# Substitutions in an antibody Fv modelled against an algal dehydratase

A helical tyrosine, combining an aromatic face with a polar tip, is the landmark of this site on 4a-hydroxytetrahydrobiopterin dehydratase from Chlorellaceae. The binder is an antibody Fv. Every structure and outcome here is computed, and nothing has been measured.

Target sequence: MCEQLSGWTVTEDGHGYLRLRQQYRMKSFLKALELCDRIAEVAEAEGHHPDVHVTGWNRLAVELWTHSRHGLTENDYIMAAKIDAIPKDDLLGGKKKKFGDI

Starting Fv: VH: EVQLVESGGGVVQPGGSLRLSCVASGFTISGHLMNWVRQAPGKGLEWVAFVLNENKIIYYAESVRGRFTISRDDSKNTVFLQMDSLRPEDTAIYYCAKADFGSSDSSSGGYFDHWGQGTLVTVSS VL: QSALTQPASVSGSPGQSITISCTGTTSEVASLNYVSWYQQHPGKAPKAIIFDASKRPSGISNRFSGSKFGNTASLTISGLQAEDEADYYCAAPSKSPGWLFGGGTKVTVL

Predicted structure:
């Protein structure tokens, strides 16, 4: 089965380091924290930990990078795929909103 | 010695299909980001697609999305490119290339450290 | 056309230094800090000569050097030799994962 990593982008942080970034719109703040918990379980099992950001009460951003390398390695892409495989449909919010809904 | 050997190129009519293979030796492709990069006659290089690992982490250039399928068989140390709905603008030499991450003194953004010699695909009536 | 712009050609005499520019648009290029450069002789596969803007792979002469200033990466070839006559391509990571290549620069040794 061939899947493209959906919604992940390559971005540069303020120090010039590359990151692999995904964003989710969550049903609620509590559902955002629940997805963080599911991600944490995978991250602990893999020994590779993302940066996670919950903002605007229901927006979760996940950033992957390898600190010791100051950028990206294959492990960042592997972790992205494992995060994509986490069941999360029960936590995600509607996809119709195109503009900020605070 | 690291080698990448492409095969499966040929002449095909527009709308046709071809399957390219890239056999690696001197390293195992498992855990490495493997790519196709093409070069139209007299033109520059264009990245086409990559696949990382048996977990099938895949991206395509927009010009080939929906028409090409990259895959790998780690037990055969081989990368494939299935090309469907071929167009004359797909005419190119197709290179298999390994991206380097993650070793000492390696890139943090990736670069193509090993290339095959390429296989020619010609799409013409 | 290309998200990375290179001059079509650059020439120099043996022993001179030449510089090839690679200028990015910001909309598709993720970073020029991670530019790589490739040398391609006629009928041959490309070969990496620079990665991460300024680092050399093992076995690459220190006559090749890379730098980056703003939206422009540069490859400099010092002590130009006849064997340096080739096509040179820059590449950079794309924001949609993958790579973008420059259009290429033909280097001629006079």

Residues are numbered sequentially along each chain, without an antibody numbering scheme. Initially, the heavy chain surrounds target Tyr77, Glu74 and Ile78, while the light chain meets the strands bearing target Val10, Glu12 and Leu18. Each mutant is made from, and compared with, the best design so far.

## 1. Light S31R

Light S31R weakens predicted binding. Ser31, in CDR-L1, packs against and hydrogen-bonds to target Glu12. Arginine could in principle pair with that carboxylate, yet the mutant has no reliable placement on the target. The position may be too tight for a long side chain.

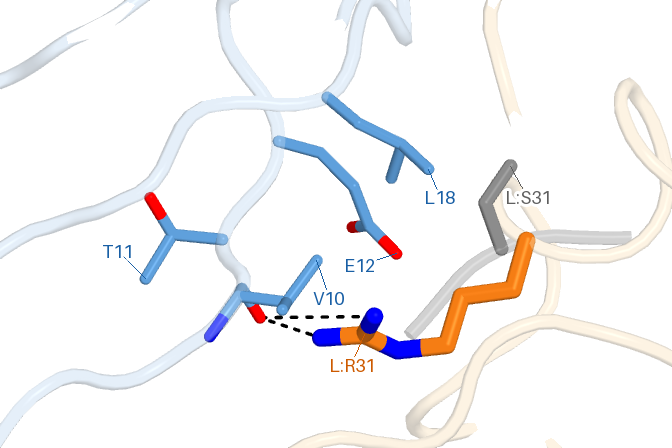
Light S31R near target Val10, Glu12 and Leu18, with the old side chain gray, the new one orange and the target's residues blue. Only one of the repeated predictions is pictured each time, with dashes for its possible hydrogen bonds; only those that persist from model to model count as bonds in the text.

## 2. Heavy I57S and A99L, light P93L

With heavy I57S, heavy A99L and light P93L, the design is more likely to bind, by the model. In CDR-H2, Ile57 rests on target Leu5, Tyr77, Ile78 and Ala81, whereas serine only grazes the last three. Heavy Leu99 makes no consistent target contact, and light position 93 shifts from target Leu18 to Val10, a suitably nonpolar partner for leucine. Heavy Gly102 loses its backbone hydrogen bond to target Arg69. These contacts do not clearly explain the gain or single out a substitution. All three carry forward.

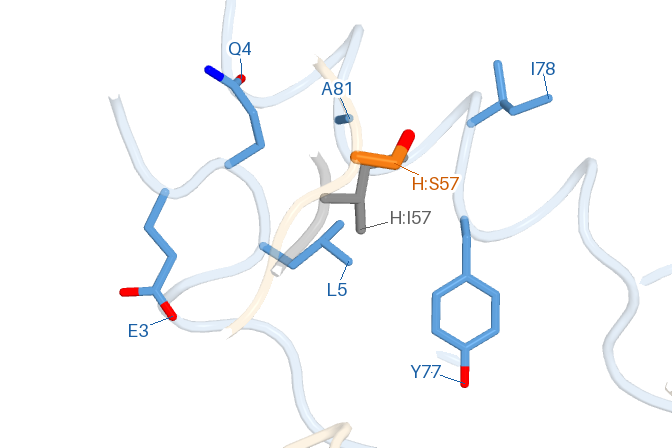
Heavy I57S with target Leu5, Tyr77, Ile78 and Ala81.

## 3. Heavy S57R

Predicted binding is much weaker with heavy S57R. Serine sits lightly against the helix bearing target Tyr77, Ile78 and Ala81, but with arginine no convincing complex forms. A long, charged side chain probably fits this largely nonpolar patch poorly.

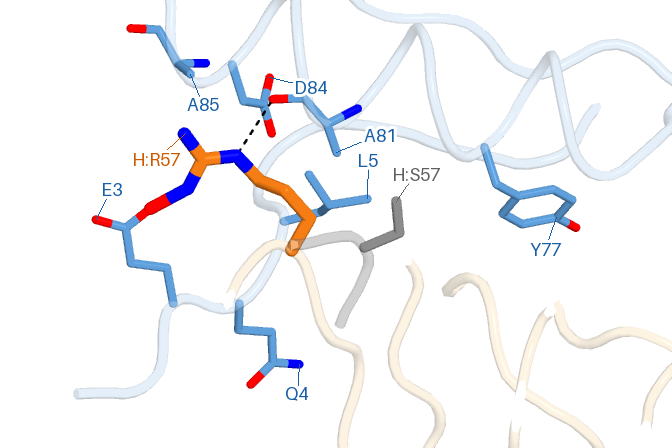
Heavy S57R near target Leu5, Tyr77, Ala81 and Asp84.

## 4. Heavy F50L and Y59T

Together, heavy F50L and Y59T make the design far less likely to bind, by the model. In CDR-H2, Phe50 lies against target Leu5 and Tyr77, and Tyr59 also contacts Leu5. The mutant's position is uncertain, perhaps because removing both rings leaves this hydrophobic surface poorly covered.

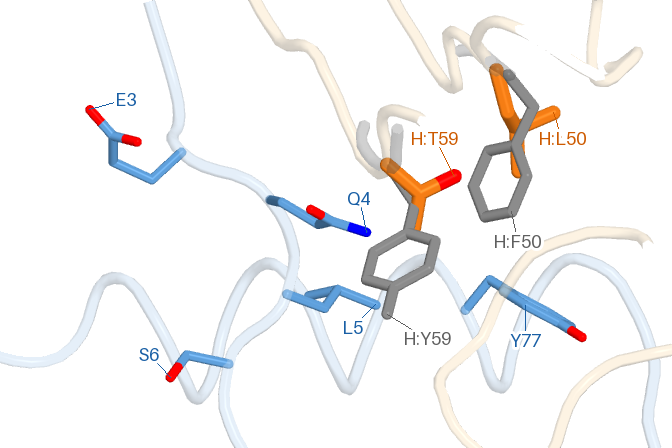
Heavy F50L and Y59T with target Gln4, Leu5 and Tyr77.

## 5. Heavy F50L

Heavy F50L alone gives weaker predicted binding. The model again finds no dependable arrangement, suggesting that leucine, although hydrophobic, cannot replace the flat ring against target Leu5 and Tyr77. The drop is smaller than in mutant 4, so Y59T probably adds its own cost there.

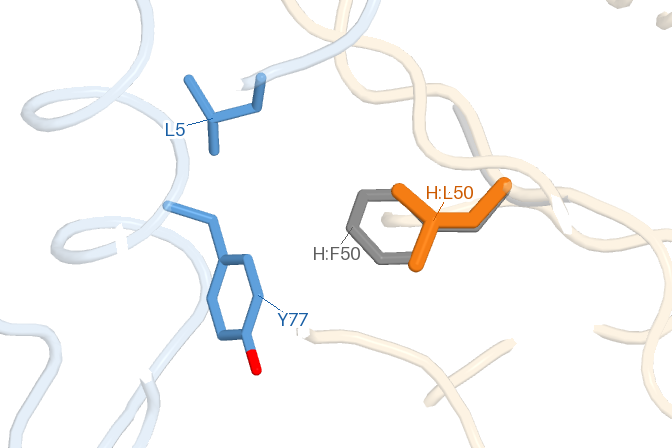
Heavy F50L beside target Leu5 and Tyr77.

## 6. Light K95Q

Light K95Q leaves predicted binding essentially unchanged. This CDR-L3 position hydrogen-bonds to target Val10 backbone to backbone, which glutamine does as well as lysine. New hydrogen bonds from the heavy Phe101 backbone to target Arg69, and from heavy Ser107 to the target His70 backbone, bring no evident benefit. Lys95 stays.

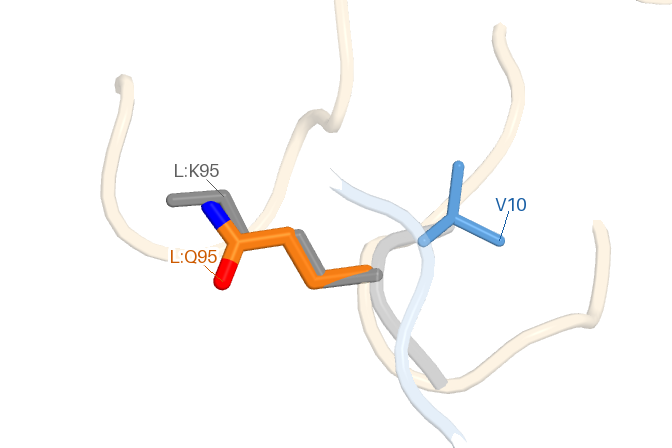
Light K95Q beside target Val10.

## 7. Light Y34W, L93F and K95V

Combining light Y34W, L93F and K95V sharply weakens predicted binding. Tyr34, in CDR-L1, hydrogen-bonds to the target Gly16 backbone and rests on Leu18, while light Leu93 and Lys95 both engage target Val10. The mutant cannot be positioned reliably. Loss of the hydroxyl or crowding by larger rings could be responsible, but the effects cannot be separated.

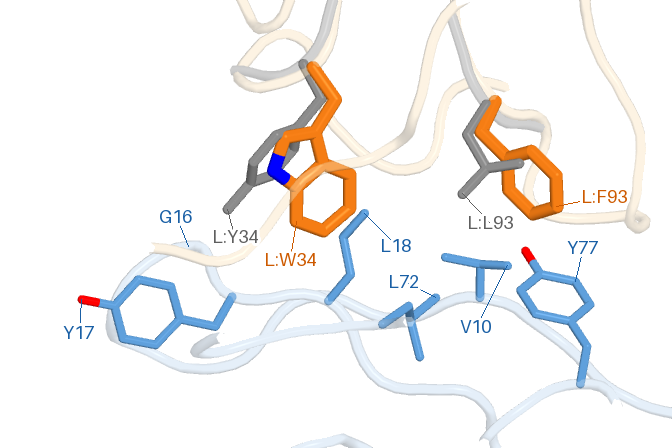
Light Y34W and L93F, laid onto the earlier design's pose, with target Val10, Gly16 and Leu18.

## 8. Heavy F101M, light P97R

The mutant carrying heavy F101M and light P97R is less likely to bind, by the model. Phe101, in CDR-H3, sits against target Leu72, Thr73, Glu74 and Tyr77. Pro97, in CDR-L3, skims target Leu5, Trp8, Val10 and Leu20. No trustworthy complex emerges, and this mutant alone cannot show which substitution is responsible.

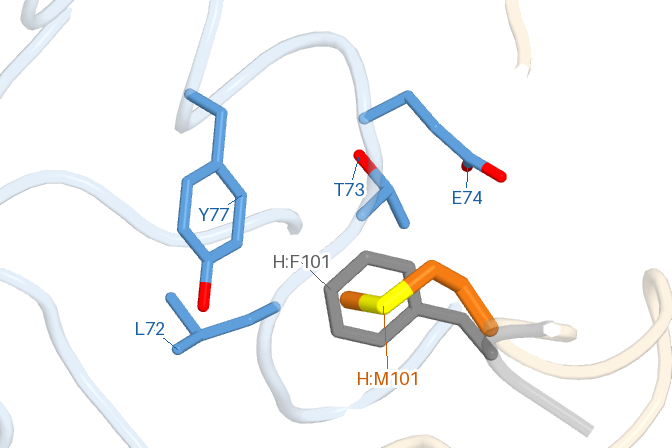
Heavy F101M with target Leu72, Thr73, Glu74 and Tyr77.

## 9. Heavy F101M

On its own, heavy F101M strengthens predicted binding. Methionine keeps the ring's packing partners and adds a backbone hydrogen bond to target Arg69, with which heavy Gly102 also regains its bond. Heavy Ile58 and Tyr60 gain contacts with target Gln4, although heavy Phe50 leaves target Leu5. A flexible hydrophobic side chain may let the loop settle better, and F101M is kept.

This result implicates light P97R in mutant 8, where it plausibly loosens the loop or forces a charge against nonpolar residues.

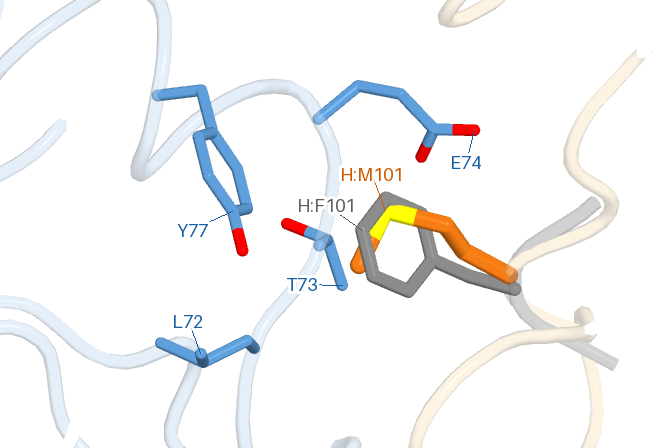
Heavy F101M against target Leu72, Thr73, Glu74 and Tyr77.

## 10. Heavy I58K and M101S, light K95Q

Heavy I58K, heavy M101S and light K95Q leave the design much less likely to bind, by the model. Ile58, in CDR-H2, packs against target Cys2 and Gln4 and pairs with the Leu5 backbone. Serine is probably too small to fill the place of heavy Met101 beside target Leu72 and Tyr77. The mutant has no well-defined binding mode, and since K95Q is neutral in mutant 6, suspicion falls on the heavy substitutions.

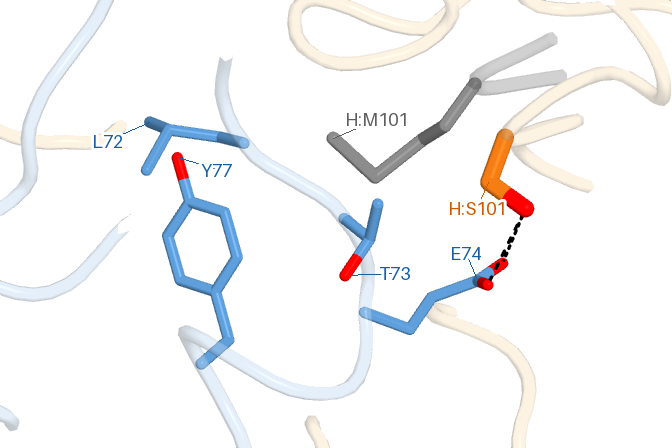
Heavy M101S with target Leu72, Thr73, Glu74 and Tyr77.

## 11. Heavy L52R, N55D and S106T

Predicted binding falls steeply with heavy L52R, N55D and S106T. Leu52, in CDR-H2, covers target Glu74 and Ile78, whereas heavy Asn55 and Ser106 only brush target Cys2 and Arg69, respectively. The modelled complex becomes unreliable. Trading nonpolar packing for a charge at position 52 is a plausible cause, despite the nearby glutamate, but is not tested alone.

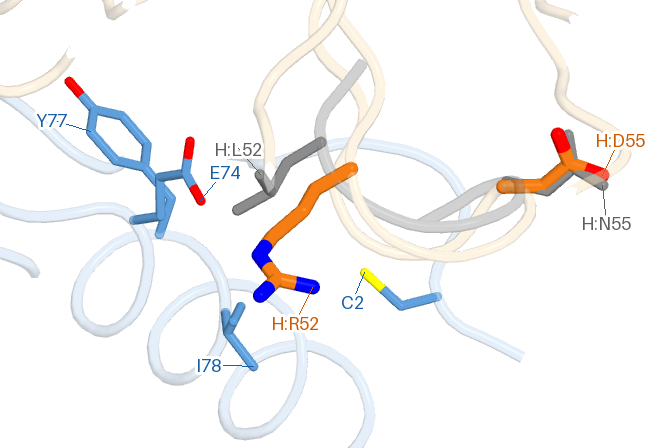
Heavy L52R and N55D with target Cys2, Glu74, Tyr77 and Ile78.

## 12. Heavy S57Y

Heavy S57Y makes predicted binding far weaker. In the best design so far, Ser57 contacts target Tyr77 and hydrogen-bonds to its backbone. Tyrosine, like arginine, leaves the placement unresolved. Both are much larger than serine or the original isoleucine, suggesting limited room against the helix.

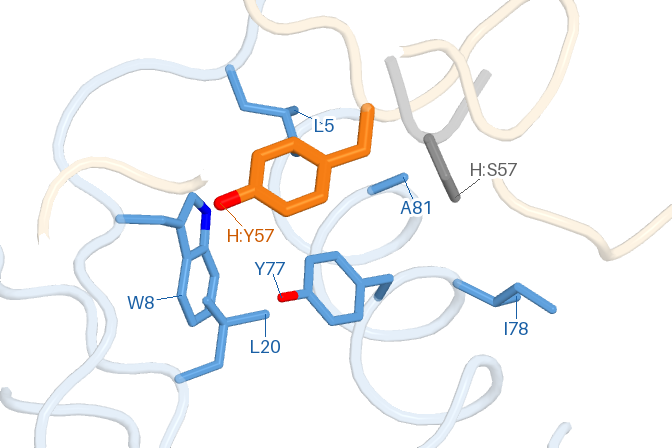
Heavy S57Y near target Leu5, Trp8, Tyr77, Ile78 and Ala81.

## 13. Heavy I58K, light N33G

By the model, heavy I58K with light N33G is far less likely to bind. Lysine replaces the branched side chain lying on target Cys2 and Gln4, and glycine removes the CDR-L1 amide that hydrogen-bonds to target Glu12. Either loss could account for the lack of a credible complex.

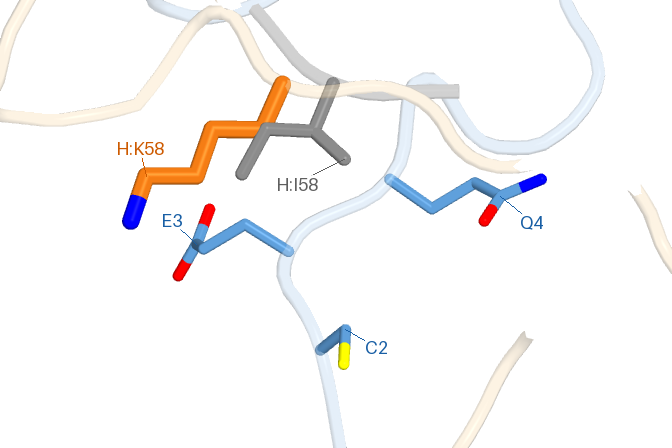
Heavy I58K beside target Cys2, Glu3 and Gln4.

## 14. Heavy D105S, light N33K and Y34W

Much weaker predicted binding follows heavy D105S with light N33K and Y34W. Heavy Asp105 lies at the fringe of target Ser68, Arg69 and His70. The light substitutions replace the hydrogen-bonding partners of target Glu12 and Gly16, and the model cannot settle on a placement. As in mutant 1, a positive charge near Glu12 appears insufficient, although no single substitution can be blamed.

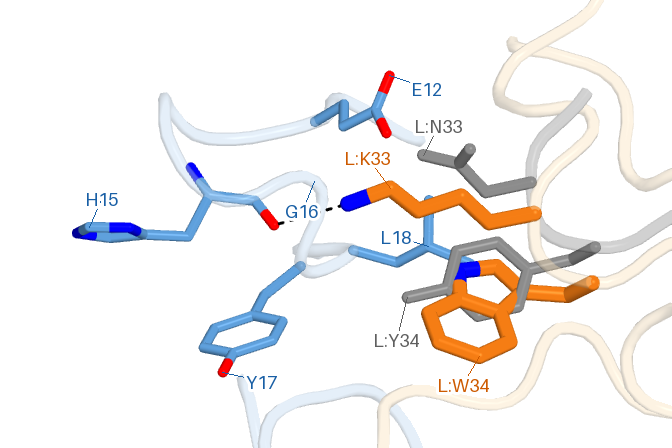
Light N33K and Y34W with target Glu12, Gly16 and Leu18.

## 15. Heavy I58V

Heavy I58V greatly weakens predicted binding. Valine keeps the contact with target Cys2 and the backbone pairing with Leu5, but no longer reaches Gln4. Heavy Tyr60 also loses its packing on target Gln4, and heavy Ser57 its hydrogen bond to the target Tyr77 backbone. Isoleucine's extra carbon may therefore help seat the neighbouring residues too.

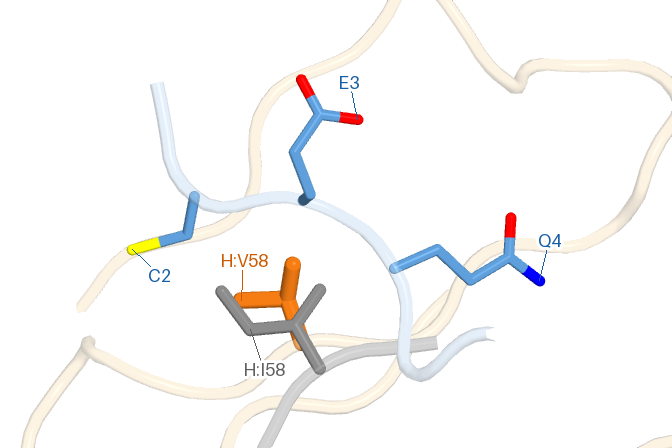
Heavy I58V with target Cys2, Glu3 and Gln4.

## 16. Heavy N53G, light S96N

Predicted binding is stronger with heavy N53G and light S96N. Heavy position 53 only grazes target Ile78, before and after. Light Asn96 makes a marginal contact with target Thr9, where serine has no consistent partner. Such small differences do not explain the gain, though glycine might ease the CDR-H2 turn. Both substitutions are retained.

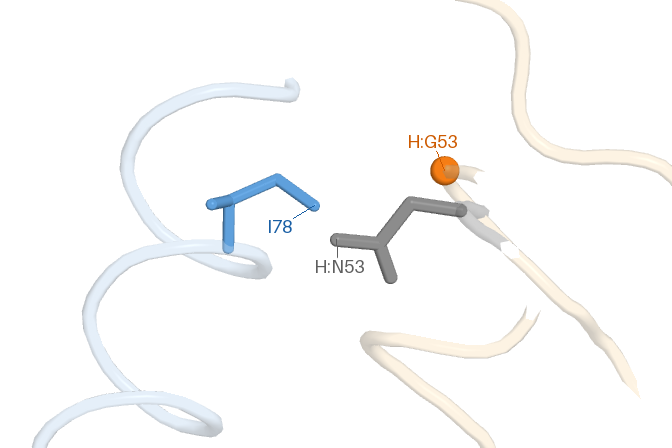
Heavy N53G near target Ile78.

## 17. Heavy G102E and S107N, light A30K

With heavy G102E, heavy S107N and light A30K, the design is much less likely to bind, by the model. Heavy Glu102 keeps its backbone bond to target Arg69 and adds a salt bridge. Light Lys30 retains packing on target Val10 and gains a hydrogen bond to its backbone. Heavy Asn107 keeps target Tyr17 but loses His70. The contacts hardly explain so large a drop; stripping water from new charges or losing glycine's flexibility may outweigh the added bonds.

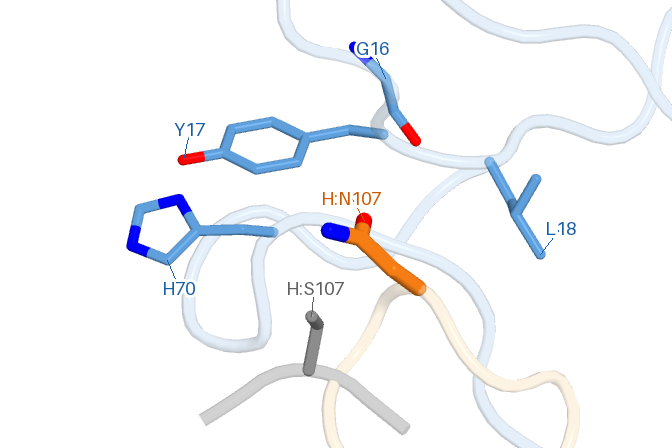
Heavy S107N with target Tyr17 and His70, the old binder laid onto the new pose.

## The resulting design

Mutant 16 is the best overall, carrying heavy N53G, I57S, A99L and F101M with light P93L and S96N. Its predicted binding is far stronger than that of the starting Fv, and its modelled interface is moderately confident.

Final Fv: VH: EVQLVESGGGVVQPGGSLRLSCVASGFTISGHLMNWVRQAPGKGLEWVAFVLGENKSIYYAESVRGRFTISRDDSKNTVFLQMDSLRPEDTAIYYCAKLDMGSSDSSSGGYFDHWGQGTLVTVSS VL: QSALTQPASVSGSPGQSITISCTGTTSEVASLNYVSWYQQHPGKAPKAIIFDASKRPSGISNRFSGSKFGNTASLTISGLQAEDEADYYCAALSKNPGWLFGGGTKVTVL

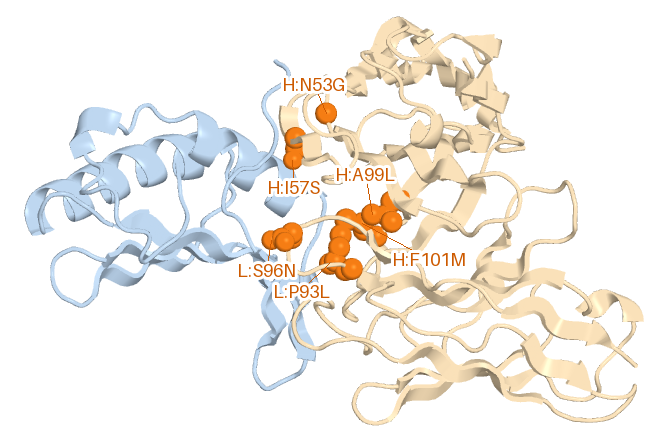
The whole final complex, with the target pale blue, the binder pale orange and side chains that differ from the start as orange spheres.

## What the predictions favor

Around target Tyr77, the predictions favor closely fitted hydrophobic side chains: a ring at heavy 50, methionine over phenylalanine at heavy 101, and a small residue such as serine at heavy 57. Heavy Leu52 covers target Glu74 and Ile78, and the CDR-H3 backbone engages target Arg69. At target Cys2, Gln4 and Leu5, heavy 58 needs the reach of isoleucine, alongside heavy Tyr59 and Tyr60.

On the target's strands, Glu12 is best met by the short, neutral hydrogen-bond donors light Ser31 and Asn33. Light Tyr34 spans target Gly16 and Leu18, and light Ala30 and Leu93 cover Val10. Light 95 binds through its backbone and tolerates glutamine. Evidence for several of these positions comes only from combined substitutions.

The predictions argue against bulk at heavy 57, smaller side chains at heavy 50 or 58, and arginine at light 31 or, probably, light 97. Adding a charge is no sure gain here, even when an opposite charge lies within reach.